Q: The target is large ribosomal subunit protein mL53 from Malacalcyonacea: MAAAKGLNLRFISKIKVVFNPFQWETASAREFLRILDTQTVRDSNPKCQIHSEISNKKNDPKIEVQFADKEAMVLDTGNMKVVDILSQFNKKYKEKEQTS

The starting antibody Fv, numbered sequentially along each chain, is: VH: QVQLQQSGAELVRPGASVTLSCKASGYPFIELDIHWVKQTPVHGLEWIGTIIPEVGKIAYNQKFKGKAILTAGKSSSTAYMELRSLTSEDSAVYYCTGEGYRAIYWGQGTLVTVSA VL: DVVMTQTPLSLPVSLGDQASISCRSSQSYEPLDFFIDRHWYLQKPGQSPNLLIYKNSNLASGVPDRFSGSGSGTDFTLKISRVEAEDLGVYFCSQELLNTVTFGGGTKLEIK

A model of the two together, with the target as the first chain:
Amino acid sequence: MAAAKGLNLRFISKIKVVFNPFQWETASAREFLRILDTQTVRDSNPKCQIHSEISNKKNDPKIEVQFADKEAMVLDTGNMKVVDILSQFNKKYKEKEQTS
Amino acid sequence: QVQLQQSGAELVRPGASVTLSCKASGYPFIELDIHWVKQTPVHGLEWIGTIIPEVGKIAYNQKFKGKAILTAGKSSSTAYMELRSLTSEDSAVYYCTGEGYRAIYWGQGTLVTVSA
Amino acid sequence: DVVMTQTPLSLPVSLGDQASISCRSSQSYEPLDFFIDRHWYLQKPGQSPNLLIYKNSNLASGVPDRFSGSGSGTDFTLKISRVEAEDLGVYFCSQELLNTVTFGGGTKLEIK
């Protein structure tokens, strides 16, 4: 609940979530995609394009993000829990907010 | 009706500087990514740089670093480009473009002529 | 530095013909493909460029559906299914990757 409340897409132009639904290591990426698709999170930036991709490669669970300033972030999510993923997004949000 | 209205033609001497403007209307200025583009017959379209007012980001093509300086006035909804130390190689039509939601808008262009 | 090669430089056609214009990036960006945005513009004589295709394949508002954009990897293509007189002019491709924009050299579409 607190982690989902903190996710704000204001400075993000597009996101791609890559996971394999048959591997438990990708569960956090899949859960993150569910959080992204909630009304509250989508309403934080309706212009943000959200994509998903299913991959059968072992080292593929990742999240690719382009920010409004055109910078990129790639998270390799195989060893991350969903709270770790959300923490990285919150860190970037604060960083972009300070420079906006 | 989104419009990018650029400042008028400039006739300037070598070594001078000039500032071009690009005023946005019909779309929130803060939400536009503003690109500046040079057009000549020899080189075609060349990207000069980008200013993103919402996040305060400015990026330049390496070729134009030191030549061009991009700024924006958020309250006036106007982007600016200063061209410094003008030479005949700077004679061109200069465009501003604005990237908004699912669209890219072009200004009408500003002719800069550098002549002794 | 990325070089964008646009072909052909000149494309003479008869009205009603199909036309095809290609752009090729000098570098593969395969790990960064998600971050690449590609656009097509038409510049008619005496006018500024106008958007035809936004972000790879999306038709811009007011652009007829005889225009289409496609591509993958280093290559991307603009097609016109039936050329009309209003389509004449110079076409440009562009590619944006992160903070860098590159334009193709242009293709003049003209009547035979």

A: All structures and binding effects here are predictions, not measurements.

Q: What happens with heavy V55→L and light N99→Y?

A: Predicted binding is greatly reduced. Heavy V55 rests against target F11, A68 and D69, while light N99 grazes target D69 and K70. The variant has no reliable pose. Either larger side chain might crowd the site, and neither is kept.

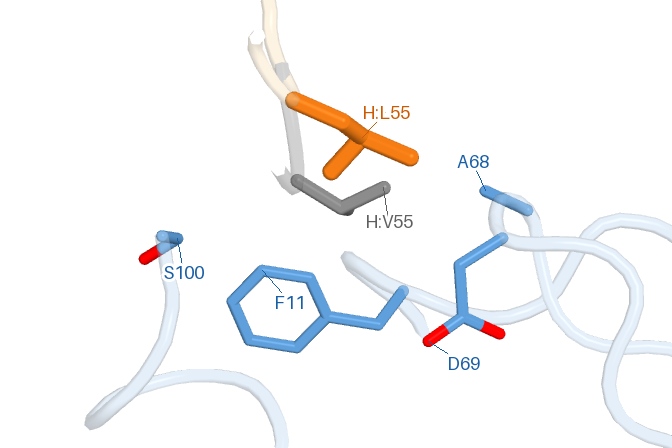
Heavy V55→L beside target F11, A68 and D69, with the old side chain gray, the new one orange and target residues blue. The close-ups each come from a single predicted structure, whose polar contacts are dashed; only those that persist from model to model count as bonds in the text.

Q: And heavy E99→Y with light F34→W?

A: That ranks worse than the start. Heavy E99 forms a salt bridge with target K70, which neutral tyrosine cannot reproduce. Light F34 lies across target K14, I15, K16, H51 and E64. The new arrangement is uncertain, and either swap could be responsible.

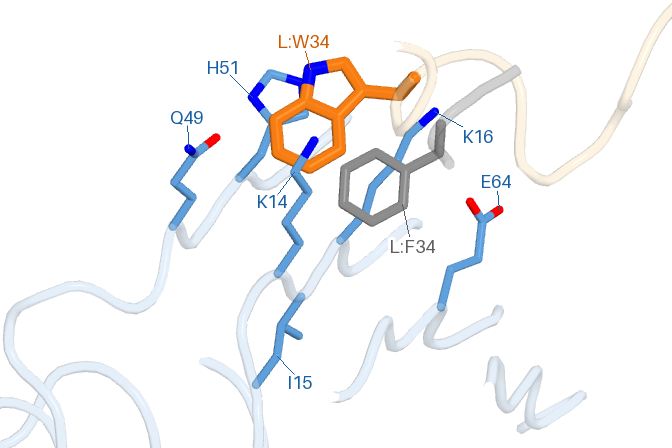
Light F34→W with target K14, I15, K16, H51 and E64.

Q: How about light F34→I and F35→Y?

A: The modelled interaction gets weaker. These CDR-L1 rings cover the target's strands, with light F35 on target E64, V65, Q66, A72 and V74. Isoleucine removes one flat face and tyrosine adds a polar hydroxyl to the other, but no dependable structure shows which matters.

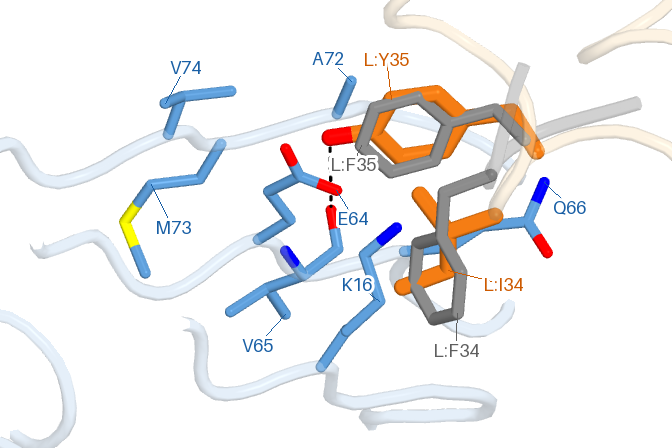
Light F34→I and F35→Y near target K16, E64, Q66 and V74.

Q: What does heavy I52→R do alone?

A: It ranks better and becomes the best design so far. Isoleucine touches target D69 and K70; arginine lies against K70 despite their shared positive charge. That lysine trades salt bridges with heavy D33 and light E96 for one with light D37. Light N99 also settles against it and hydrogen-bonds to the target D69 backbone. The gain may come from this rearrangement.

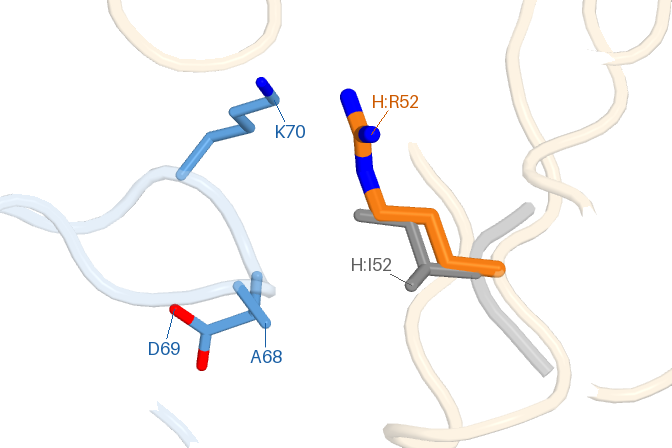
Heavy I52→R beside target A68, D69 and K70.

Q: On that design, what about light I36→Q and N99→Y?

A: Predicted binding is sharply reduced. Light I36 only brushes target K14, but light N99 now supplies that hydrogen bond to target D69. A bulky tyrosine might disrupt it, though the pose is unresolved. Both rounds containing this tyrosine fare badly, but neither isolates it.

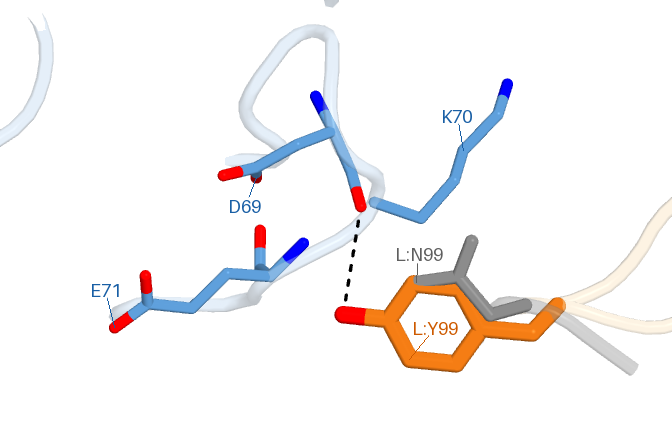
Light N99→Y with target D69, K70 and E71.

Q: Suppose light F34→I comes with light E96→Q?

A: The pair ranks far worse. It removes the ring over target K14 to K16 and the negative charge beside target K70. Either loss could hurt, and the new contacts cannot be assigned.

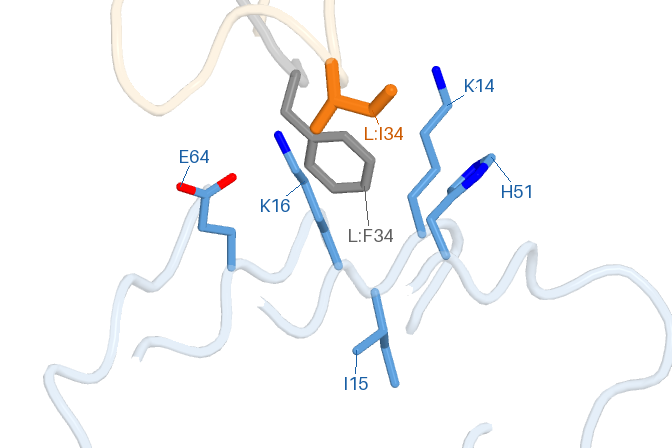
Light F34→I with target K14, I15, K16, H51 and E64.

Q: What comes of heavy E31→Y and E54→W?

A: A weaker modelled interaction. Heavy E31 skims target K47, whereas tyrosine finds no lasting partner. Heavy E54 hardly reaches target S100, whereas tryptophan leans on target R10. Aromatic rings often pair well with arginine, but that contact is not enough here.

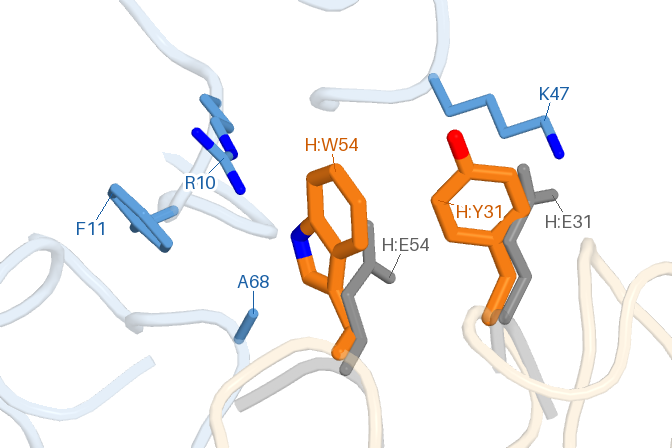
Heavy E31→Y and E54→W near target R10, F11, K47 and A68.

Q: And heavy Y101→R, in CDR-H3?

A: Predicted binding is reduced. Both side chains lie against target K47, but arginine brings a positive charge to a lysine, which is probably less suitable than a neutral ring. Light D37 also loses its salt bridge with target K70.

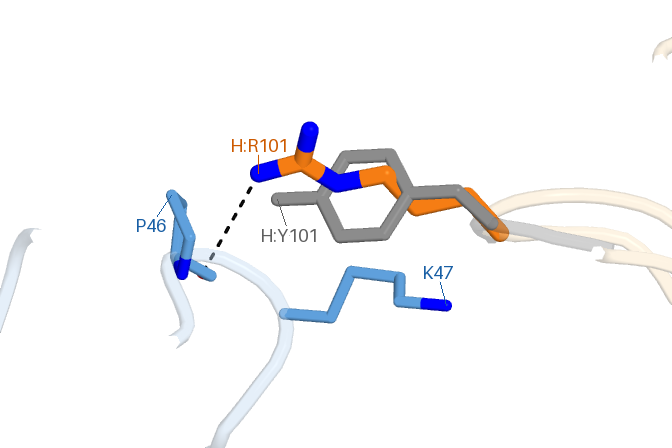
Heavy Y101→R beside target P46 and K47.

Q: What if heavy R52→I is paired with light E96→D?

A: It ranks far worse, so heavy R52 stays. Both original side chains touch target K70. Aspartate keeps glutamate's charge with less reach, which might matter, but there is no trustworthy pose and the two effects cannot be separated.

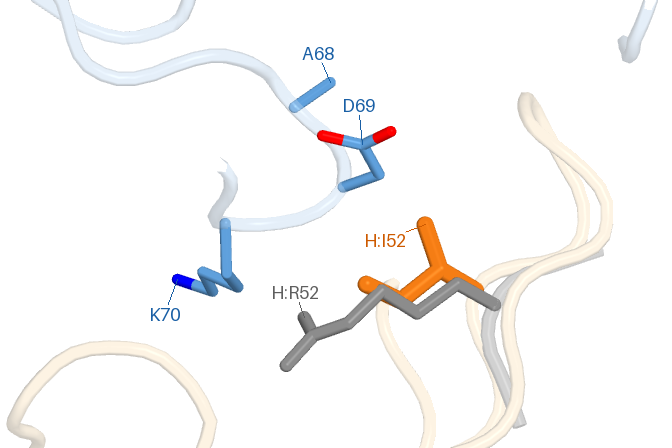
Heavy R52→I with target A68, D69 and K70.

Q: How do light F34→N and L98→F fare?

A: The modelled interaction gets much weaker. Small, polar asparagine is unlikely to cover the target's strands as the ring does. Light L98 only grazes target K70 and A72, and where its bulkier replacement sits is unclear.

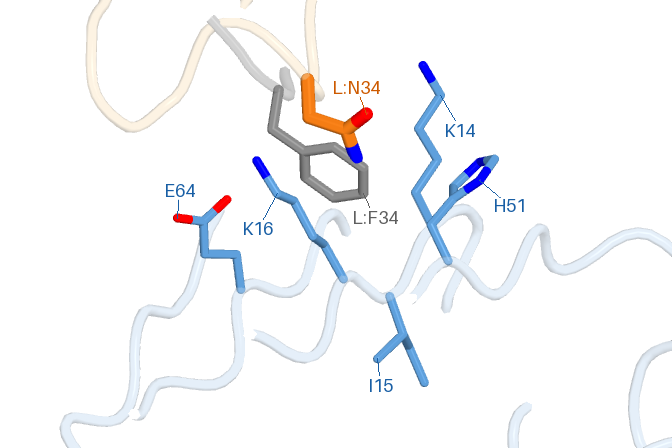
Light F34→N with target K14, I15, K16, H51 and E64.

Q: What about heavy V55→T with light F35→V?

A: This round ranks far worse. Heavy V55 contacts target A68 and D69, and light F35 spans target E64 to Q66, A72 and V74, with a backbone hydrogen bond to Q66. Threonine adds polarity and valine offers less surface than the ring, so both patches may suffer. No clear binding mode emerges.

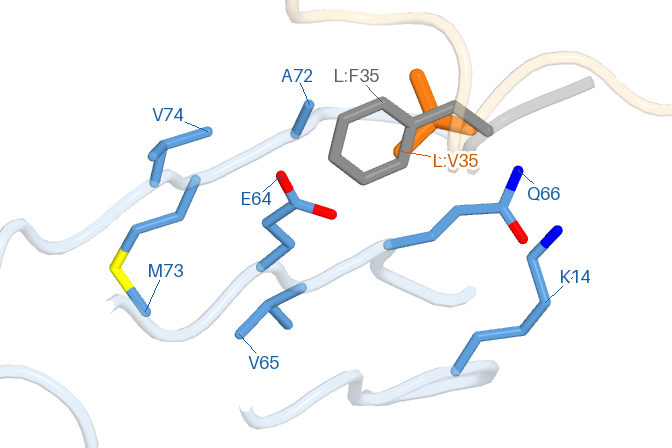
Light F35→V near target E64, V65, Q66, A72 and V74.

Q: Does heavy Y101→A change anything?

A: Yes, predicted binding is reduced. Alanine scarcely reaches target K47, where tyrosine rests, and light F34 loses contact with target E64. Together with the arginine result, this suggests that a large, uncharged side chain suits the position.

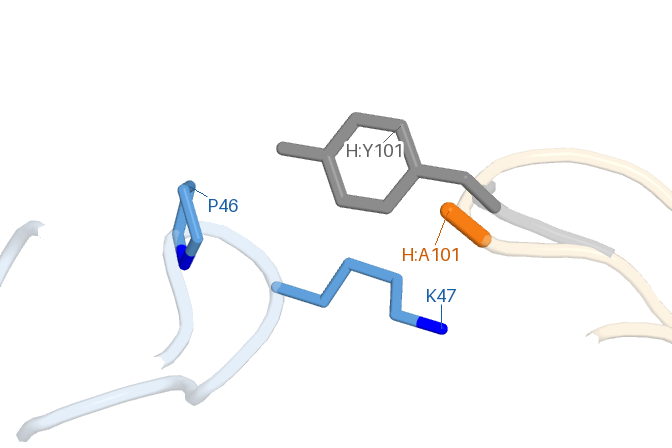
Heavy Y101→A beside target P46 and K47.

Q: And heavy V55→A with heavy Y101→N?

A: The modelled interaction weakens greatly. Alanine keeps valine's contact with target D69 but loses A68, while asparagine gives up tyrosine's hold on target K47. Thinner packing at both sites is a plausible cause.

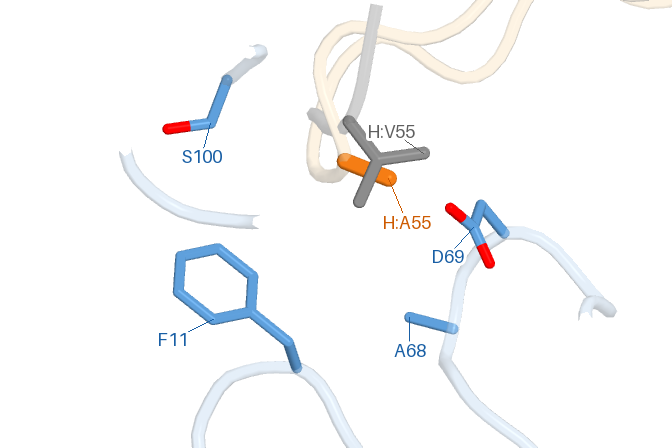
Heavy V55→A with target F11, A68 and D69.

Q: What do heavy E54→F and G56→N do?

A: Predicted binding is improved, and both CDR-H2 swaps join heavy R52 in the best design so far. Phenylalanine exchanges a faint touch on target S100 for packing against target R10, F11 and A68. Asparagine brushes target T99 and S100, where glycine has no stable contact. The ring looks the likelier contributor, since it can meet both arginine and nonpolar neighbours, but neither swap appears alone.

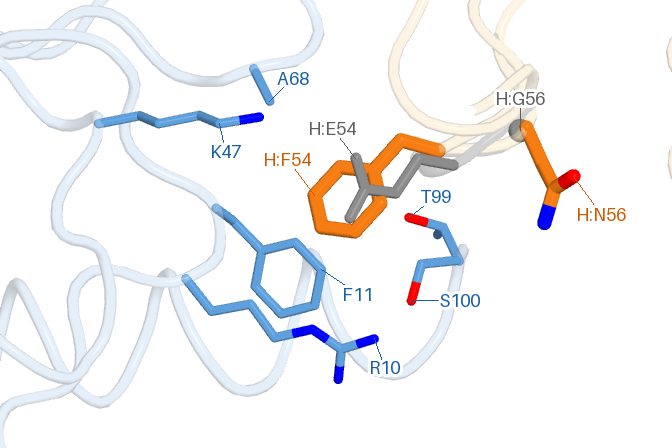
Heavy E54→F and G56→N near target R10, F11, A68, T99 and S100.

Q: From there, what about heavy R52→I with light P31→K?

A: It ranks better, and both swaps carry forward. Isoleucine touches target D69 and K70 and removes the like charge beside that lysine. Target K70 regains salt bridges with heavy D33 and light E96, giving up light D37. Light K31, like the proline, only skims target E64, so its contacts explain little. Since the opposite swap at heavy 52 helps earlier, the preference there may depend on context, or light K31 may supply the gain.

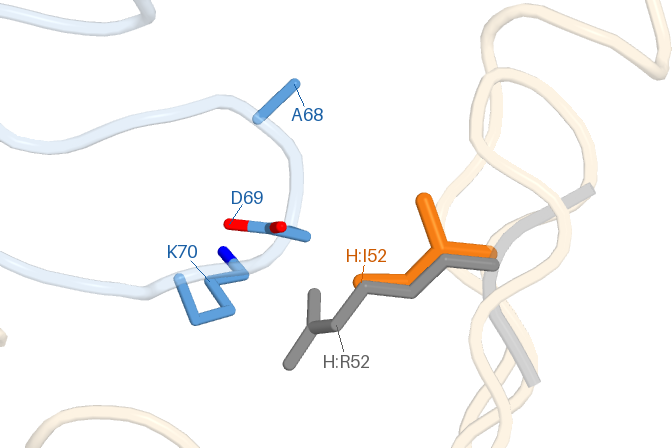
Heavy R52→I beside target A68, D69 and K70.

Q: And light F34→W with F35→Q?

A: Predicted binding is greatly reduced. Tryptophan covers the same target residues as light F34 but loses its backbone hydrogen bond to target K14. Glutamine hydrogen-bonds to target K14 and Q66, yet abandons E64, V65, A72 and V74. The pose shifts, and heavy D33 switches from target K70 to K47. The new polar contacts apparently cannot make up for the lost packing.

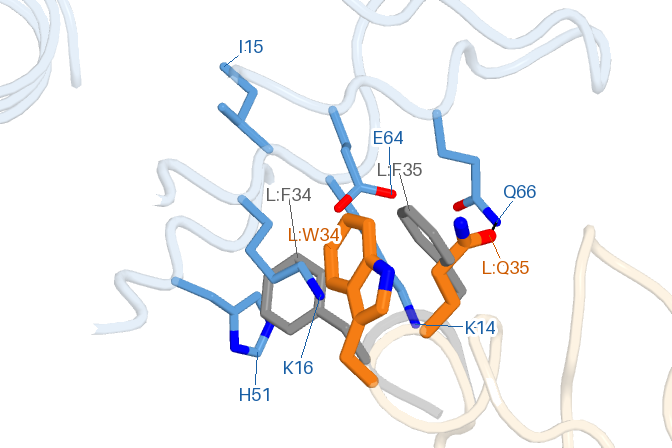
Light F34→W and F35→Q near target K14, K16, E64 and Q66, with the old binder laid onto the new pose.

Q: Which design is best overall?

A: The one carrying heavy E54→F, heavy G56→N and light P31→K, with heavy I52 as at the start. It ranks far better than the starting design and has a confidently predicted interface: VH: QVQLQQSGAELVRPGASVTLSCKASGYPFIELDIHWVKQTPVHGLEWIGTIIPFVNKIAYNQKFKGKAILTAGKSSSTAYMELRSLTSEDSAVYYCTGEGYRAIYWGQGTLVTVSA VL: DVVMTQTPLSLPVSLGDQASISCRSSQSYEKLDFFIDRHWYLQKPGQSPNLLIYKNSNLASGVPDRFSGSGSGTDFTLKISRVEAEDLGVYFCSQELLNTVTFGGGTKLEIK

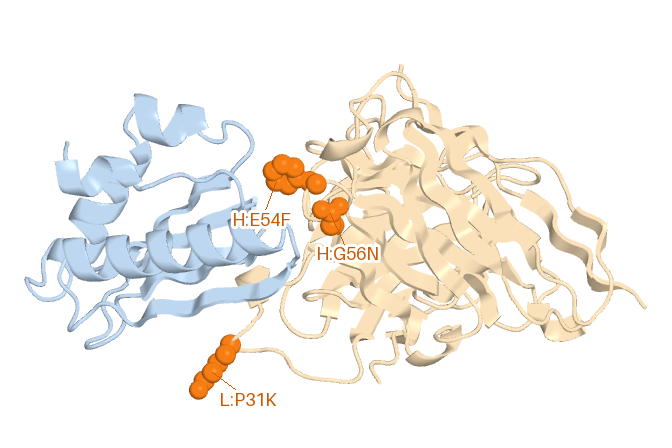
The final complex, with the target pale blue, the binder pale orange and side chains that differ from the start as orange spheres.

Q: What does this target want from a binder?

A: The predictions favor aromatic packing: light F34 and F35 across the target's strands, heavy F54 against target R10, F11 and A68, and heavy Y101 on target K47. Compact hydrophobic residues, heavy I52 and V55, fit the target loop around D69, although arginine can also serve at heavy 52. Acidic side chains meet the target's lysines, with heavy D33 and light E96 at K70, heavy E31 at K47 and light D37 at K14. Light N99 adds packing on target K70.

They disfavor alanine or arginine at heavy 101. Every round replacing light F34, F35, E96 or N99, or heavy V55, also ranks worse. Those swaps all come in pairs, so individual blame is uncertain, but the predictions favor leaving these residues in place.